The target was a MAE-28990/MAE-18760-like HEPN domain-containing protein.

Target sequence: MRFTSELMLATRELARVRADIAHADTAVISPSSPVQERGAAVRASAYVWLAALLERIIRDSLQATLREITQLAVPVRDLRFSLFSLLCDAEFASIADRSRSSSWEQKIAMFLRTAEAKPALLAENILPLDGRTIRGEHLDTIWLVLGLNAPSVPSPLHRIALKDLADGRNEIAHGHIDPVTFGRSKATNDMLGIAKRVDEVILHLLGSLDAYVDEKQYTR

Starting nanobody, numbered sequentially along the chain: DVQLVESGGGLVQPGGSLRLSCAASGFTFSTYSMGWFRQAPGKEREFIGAIRWEEGYTYYADSEQGRFTISRDNSKNTLYLQMNSLRPEDTAVYYCAKARSKYFVYFYDSGYNYWGQGTLVTVSS

Here is the predicted structure of the unmutated complex.
Amino acid sequence: MRFTSELMLATRELARVRADIAHADTAVISPSSPVQERGAAVRASAYVWLAALLERIIRDSLQATLREITQLAVPVRDLRFSLFSLLCDAEFASIADRSRSSSWEQKIAMFLRTAEAKPALLAENILPLDGRTIRGEHLDTIWLVLGLNAPSVPSPLHRIALKDLADGRNEIAHGHIDPVTFGRSKATNDMLGIAKRVDEVILHLLGSLDAYVDEKQYTR
Amino acid sequence: DVQLVESGGGLVQPGGSLRLSCAASGFTFSTYSMGWFRQAPGKEREFIGAIRWEEGYTYYADSEQGRFTISRDNSKNTLYLQMNSLRPEDTAVYYCAKARSKYFVYFYDSGYNYWGQGTLVTVSS
Repeated sequence: MRFTSELMLATRELARVRADIAHADTAVISPSSPVQERGAAVRASAYVWLAALLERIIRDSLQATLREITQLAVPVRDLRFSLFSLLCDAEFASIADRSRSSSWEQKIAMFLRTAEAKPALLAENILPLDGRTIRGEHLDTIWLVLGLNAPSVPSPLHRIALKDLADGRNEIAHGHIDPVTFGRSKATNDMLGIAKRVDEVILHLLGSLDAYVDEKQYTR
Repeated sequence: DVQLVESGGGLVQPGGSLRLSCAASGFTFSTYSMGWFRQAPGKEREFIGAIRWEEGYTYYADSEQGRFTISRDNSKNTLYLQMNSLRPEDTAVYYCAKARSKYFVYFYDSGYNYWGQGTLVTVSS
């Protein structure tokens, strides 16, 4: 079964995050209590853990998907056109830096590759490793490259949840807010809601990638 | 061999309640997530929600306003949709659907490979 390790990782980590949030909520209510401050820190930590989990699952599942397709030795001419963006990534990146005549030569070479009978070697790393926290726009780009027709996230509220997650993670990680102060602003239900949205985004991703390979959506 | 049969549809007044059932056979029910969809006349099929292969873990469309509850009984191979506070806008044919792959959840109709024939729910005074 595809993505067994990704599903197990997500299930285990989400269960742990939910349990940590729930246990932190059972503390005696006191504004200055060390238990209350620790609970707030747990809620802030959850943003960092959930963002890291999401990024890892996206990276690992995409790498596994593209590796499986490459191992199937699909002729380049049979690939879905959107995948040529991966096949020609280095060529596309270099066009702006070339002289005008060299740029035309590169463009023609790229189009000629689309007809090649030789097996495609797909780059396994399609996310720009720019250090940015994952947002709905990154999933939109992934869907576009793969040529998936379904929505990249289950709903607009999932996009909002991913934005909130990324914003909060960045505030904490860059030291813009003290984790205890950040966590005090978050209700337990808000945290469980974000964790549920992350769970749903992961399941949607893995299910969509499984169908993509299973139905050979990578071919034209 | 896979068969899904919806039942429990009918005519109900606004504000009323209705419970739909989906009897499943021909596959290992407890290893597949299930979905509920509806299609109003002249409209595209609309996702209502899904439930994992375990009992009690559900997902609902954002348009869902807390009036509907999905459940399953793995011992009876049966999926349920409890609908409360029904409105004329809920008038549609309701479908249950089986996820295409074991242990995956889908939020769109192409993720489901087998469908019931549907049961009509009419909400009118």

All structures and binding outcomes below were predicted by computation, and none was measured.

## Mutant 1: S101→R and Y106→D

Once S101→R and Y106→D were in the binder's CDR3, predicted affinity was much lower. S101 had hydrogen-bonded to target D210, and Y106 had rested against target G207. The mutant could not be placed reliably. Arginine may have been too long, or aspartate a poor substitute for the ring, but the effects were not separated.

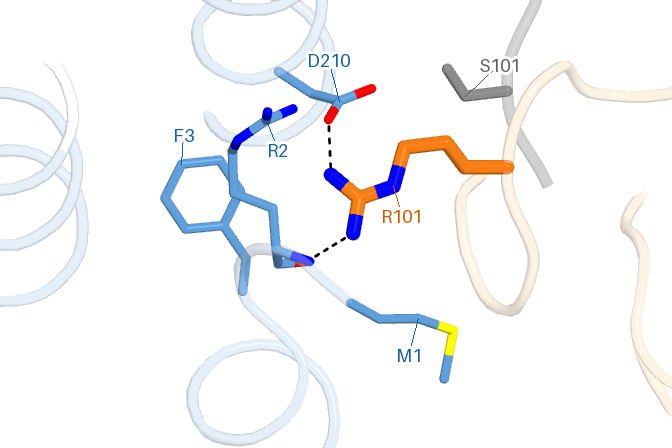
S101→R is shown near target M1, R2, F3 and D210, with the old side chain gray, the new one orange and target residues blue. Throughout, dashed lines are the polar contacts of just the one model drawn; only those that persist from model to model count as bonds in the text.

## Mutant 2: V105→W

Under V105→W in CDR3, the binder's computed affinity moved downward. Valine had made a compact hydrophobic contact with target L203. No dependable arrangement emerged for tryptophan, which was plausibly too bulky for this spot on the helix.

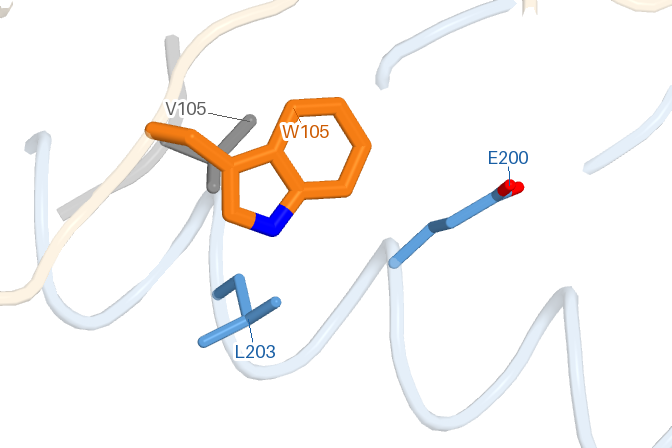
V105→W is shown beside target E200 and L203.

## Mutant 3: F104→K and Y106→S

Against the current lead, the CDR3 changes F104→K and Y106→S were predicted to leave the nanobody a far poorer binder. F104 had nestled among target F3, L7, L206, G207 and D210, with binder Y106 also covering G207. The new contacts were uncertain, but removing both rings probably sacrificed much of the packing on this largely nonpolar patch.

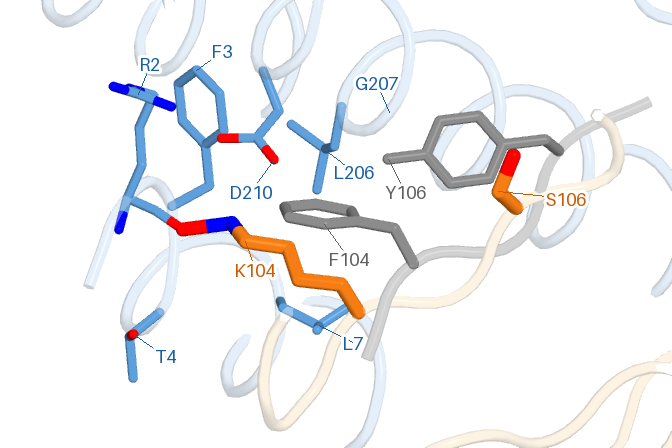
F104→K and Y106→S are shown with target F3, L7, L206, G207 and D210.

## Mutant 4: R100→Y

The modelled interaction of the R100→Y mutant lost strength against the current lead. This CDR3 arginine had formed salt bridges with target D214 and E215. Although the mutant's placement was unresolved, neutral tyrosine cannot pair charges with either acid, a likely reason for the decline.

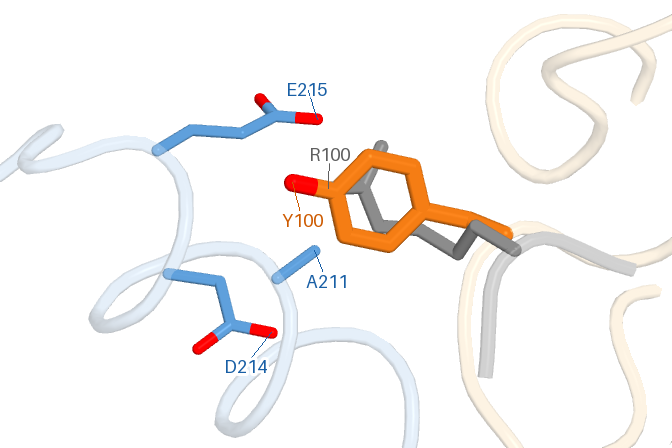
R100→Y is shown near target A211, D214 and E215.

## Mutant 5: R52→L and F104→W

Together, R52→L and F104→W were expected to weaken binding greatly. R52, in CDR2, had only grazed target D199, whereas binder F104 had been well surrounded. With no trustworthy model of the complex, either the lost charge or the enlarged ring could have been responsible.

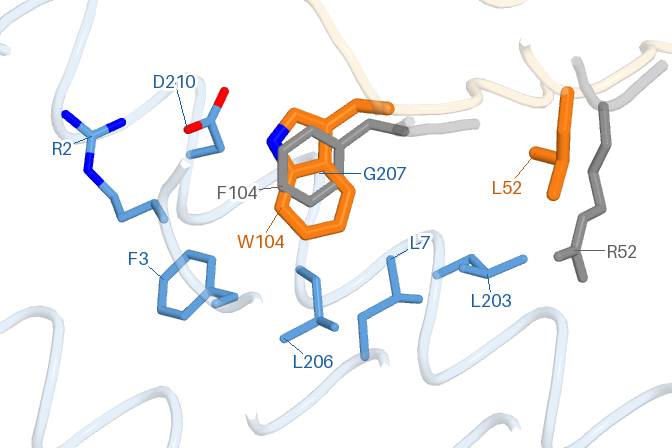
R52→L and F104→W are shown with target F3, L7, L203, L206 and D210.

## Mutant 6: Y57→W and F104→W

With Y57→W and F104→W in the sequence, predicted affinity was far lower. Y57, in CDR2, had lightly brushed target R18, K196 and D199, and neither tryptophan could be located with certainty. The change shared with the previous mutant suggested crowding at binder position 104, without isolating it.

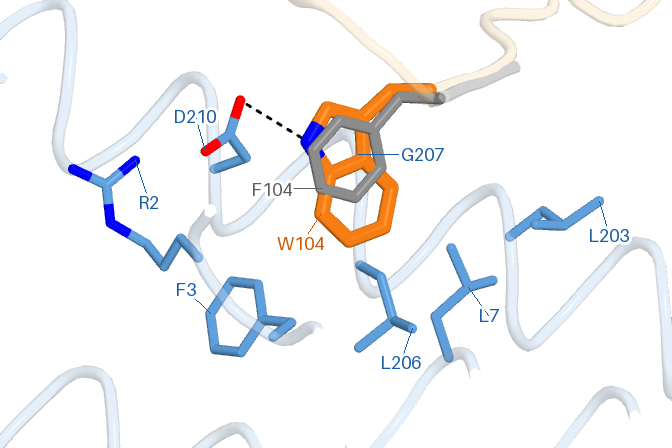
F104→W is shown among target F3, L7, L206, G207 and D210.

## Mutant 7: R52→F

Under R52→F alone, computed affinity dropped steeply. The arginine's marginal contact with target D199 did not explain so large an effect, and the mutant gave no reliable binding geometry. Positive charge near that acid may have mattered more than the contact suggested.

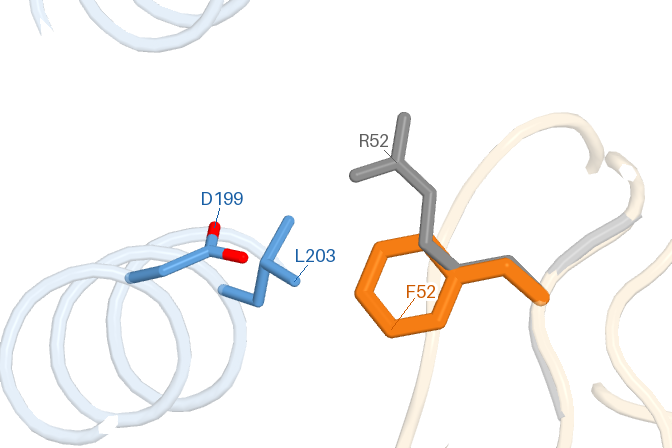
R52→F is shown near target D199 and L203, with the mutant overlaid on the earlier design's pose.

## Mutant 8: Y59→M and F107→L

Compared with the current lead, Y59→M and F107→L were predicted to make a much poorer binder. Y59 in CDR2 had lain against target E200 and L203, and F107 in CDR3 against target P154, E200 and H204. The replacements, whose positions remained uncertain, were hydrophobic but perhaps lacked a flat face needed at one of these sites.

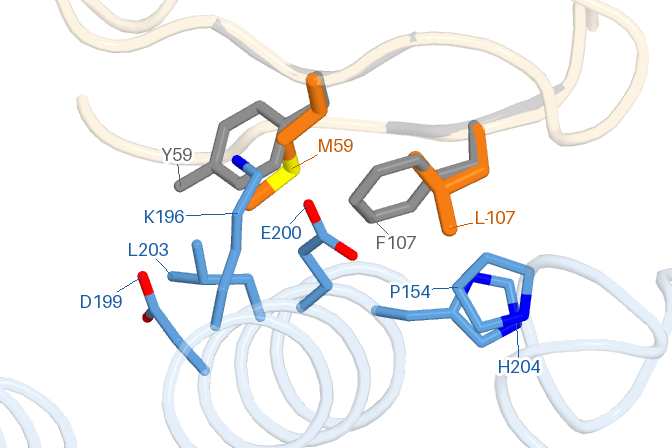
Y59→M and F107→L are overlaid on the earlier design's pose, beside target P154, E200, L203 and H204.

## Mutant 9: Y103→G

The modelled interaction of the Y103→G mutant gained strength over the current lead. The CDR3 tyrosine had leaned on target M1, whereas glycine only skimmed target M1 and L7. Since direct contact diminished, the benefit may have come from letting the loop settle more comfortably. This mutant became the current lead, carrying G103 forward.

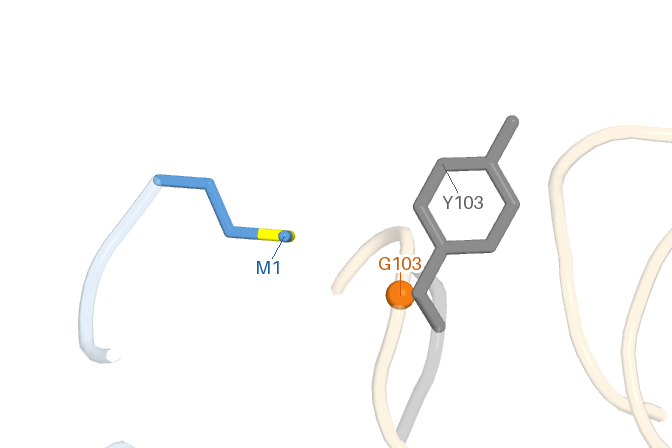
Y103→G is shown beside target M1.

## Mutant 10: R52→H and F107→R

The pair R52→H and F107→R was expected to weaken binding severely. In the new lead, R52 had hydrogen-bonded to target T11, while F107 had sat against target P154, E200, L203 and H204. No convincing complex was obtained. Histidine may have lacked reach, or arginine may have been costly to bury in the ring's place.

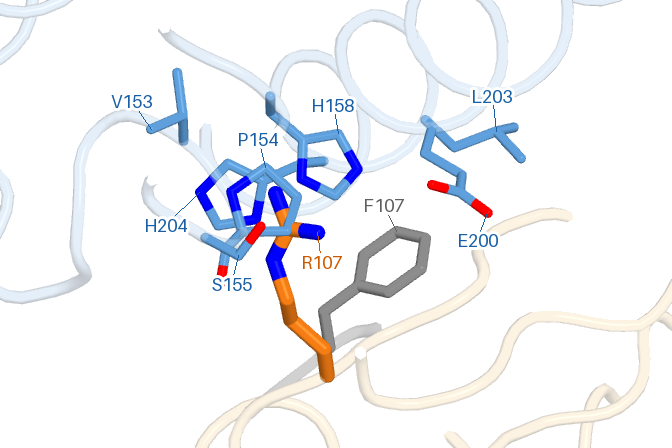
F107→R is overlaid on the earlier design's pose, near target P154, E200, L203 and H204.

## Mutant 11: R100→Y with G103

Once R100→Y was added to the current lead, predicted affinity was much lower. Arginine had lain along target E215 and formed a salt bridge with it; tyrosine instead rested on target D214. Hydrogen bonds from binder R52 to target T11 and binder Y57 to target R18 also disappeared, suggesting that the disturbance reached CDR2.

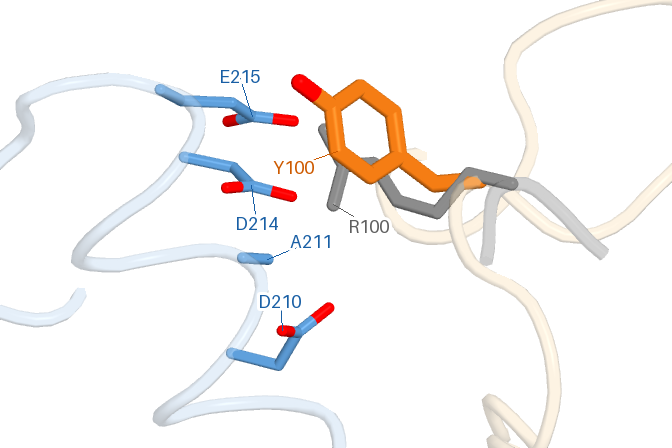
R100→Y is shown with target D210, A211, D214 and E215.

## Mutant 12: R100→H and F104→W

Under R100→H and F104→W, computed affinity fell sharply. R100 had paired with target E215, and F104 had fitted among target R2, F3, L206, G207 and D210. The new contacts could not be assigned. Histidine, shorter and mostly neutral, probably replaced the salt bridge poorly, and tryptophan may have added crowding.

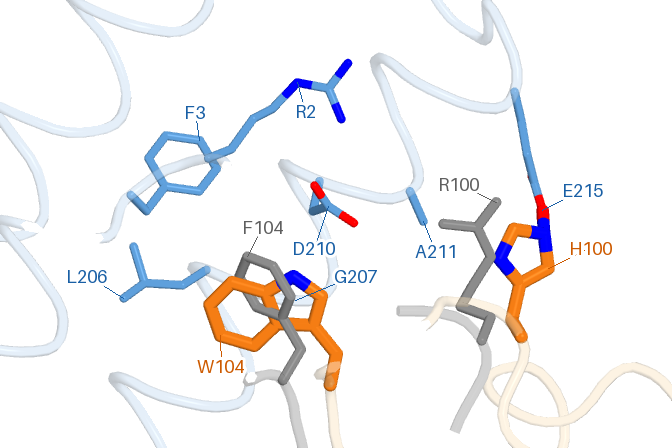
R100→H and F104→W are shown with target F3, L206, G207, D210 and E215.

## Mutant 13: G103→L and F104→I

Against the current lead, G103→L and F104→I were predicted to yield a poorer binder. Leucine, like glycine, scarcely reached target M1 and L7. Isoleucine kept the phenylalanine's contact with target D210 but lost those with R2, F3, L206 and G207, a plausible source of the decline. Elsewhere, binder W53 came to rest on target L7, while binder Y57 lost its hydrogen bond to target R18.

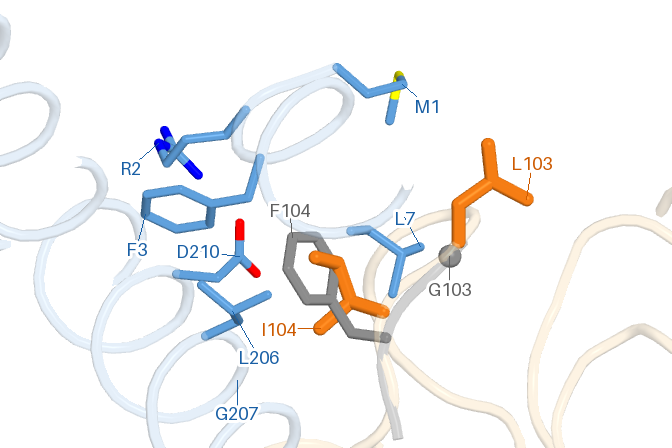
G103→L and F104→I are shown with target M1, F3, L7, L206 and D210.

## Mutant 14: Y59→S and S110→G

The modelled interaction of the mutant carrying Y59→S and S110→G grew stronger than that of the current lead. Y59 had hydrogen-bonded to target D199 and contacted E200 and L203; serine stayed against E200 and hydrogen-bonded to it. Position 110, in CDR3, remained at the fringe of target E215.

Binder R52 now formed a salt bridge with target D199 and lay against L203, and binder T58 regained a backbone hydrogen bond to target K196. The hydrogen bonds to target T11 and R18 were lost. The smaller serine may have made room for the arginine, although neither change was tested alone. Both were kept.

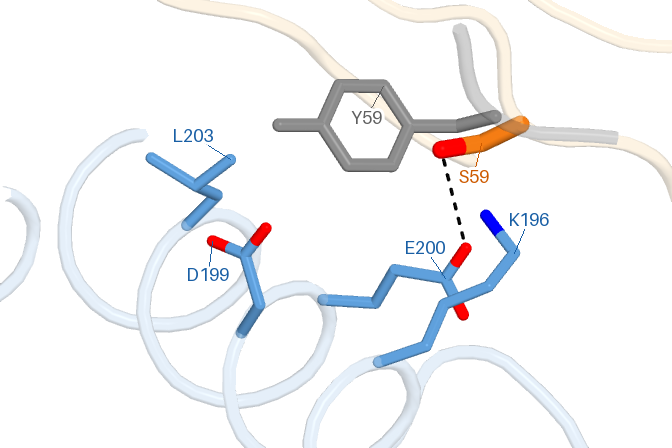
Y59→S is shown near target K196, D199, E200 and L203.

## Mutant 15: F104→S

On its own, F104→S was expected to weaken binding drastically. Phenylalanine had engaged target M1, F3, L206, G207 and D210. With serine, the binder adopted a different placement, in which this residue made only glancing contact with target H204 and S208. The ring therefore appeared to anchor the binder, and it was retained.

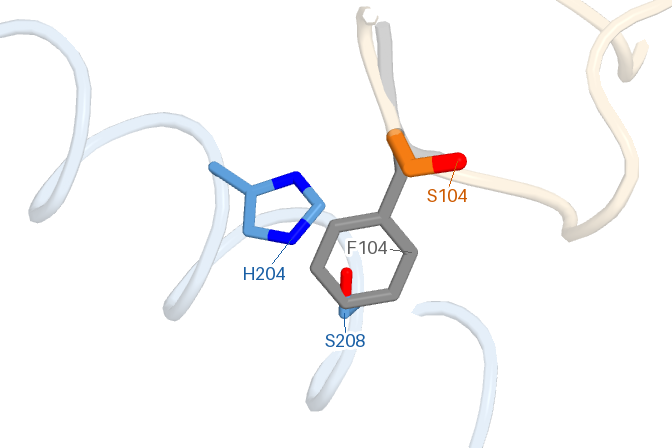
F104→S is shown near target H204 and S208, with the old binder overlaid on the new pose.

## The resulting design

The best design overall was mutant 14, which carried Y59→S, Y103→G and S110→G and was predicted to bind far better than the starting nanobody.

Final sequence: DVQLVESGGGLVQPGGSLRLSCAASGFTFSTYSMGWFRQAPGKEREFIGAIRWEEGYTSYADSEQGRFTISRDNSKNTLYLQMNSLRPEDTAVYYCAKARSKGFVYFYDGGYNYWGQGTLVTVSS

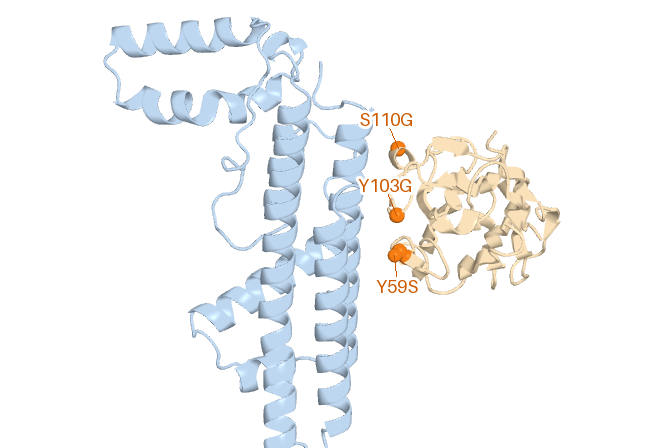
The whole final complex is shown with the target pale blue, the binder pale orange and the side chains that differ from the start as orange spheres.

The predictions favored a hydrophobic CDR3 surface laid along the target helix bearing L203 and G207. Binder F104 occupied the patch around target F3 and L206, while binder V105, Y106, F107 and Y108 covered target L203, G207, P154 and H204, respectively.

Around this core, they favored complementary charges: binder R52 with target D199, R100 with target E215, and framework D62, which was never varied, with target R197. Small polar binder residues supplied hydrogen bonds, S59 to target E200 and S101 to target D210, and glycine was preferred to tyrosine at binder position 103.

The changes to avoid, by these predictions, were aromatic replacements for binder R52 or R100, tryptophan at 105 and serine at 104. Every other replacement of binder S101, F104, Y106 or F107 also fared poorly, although those were tested only in pairs.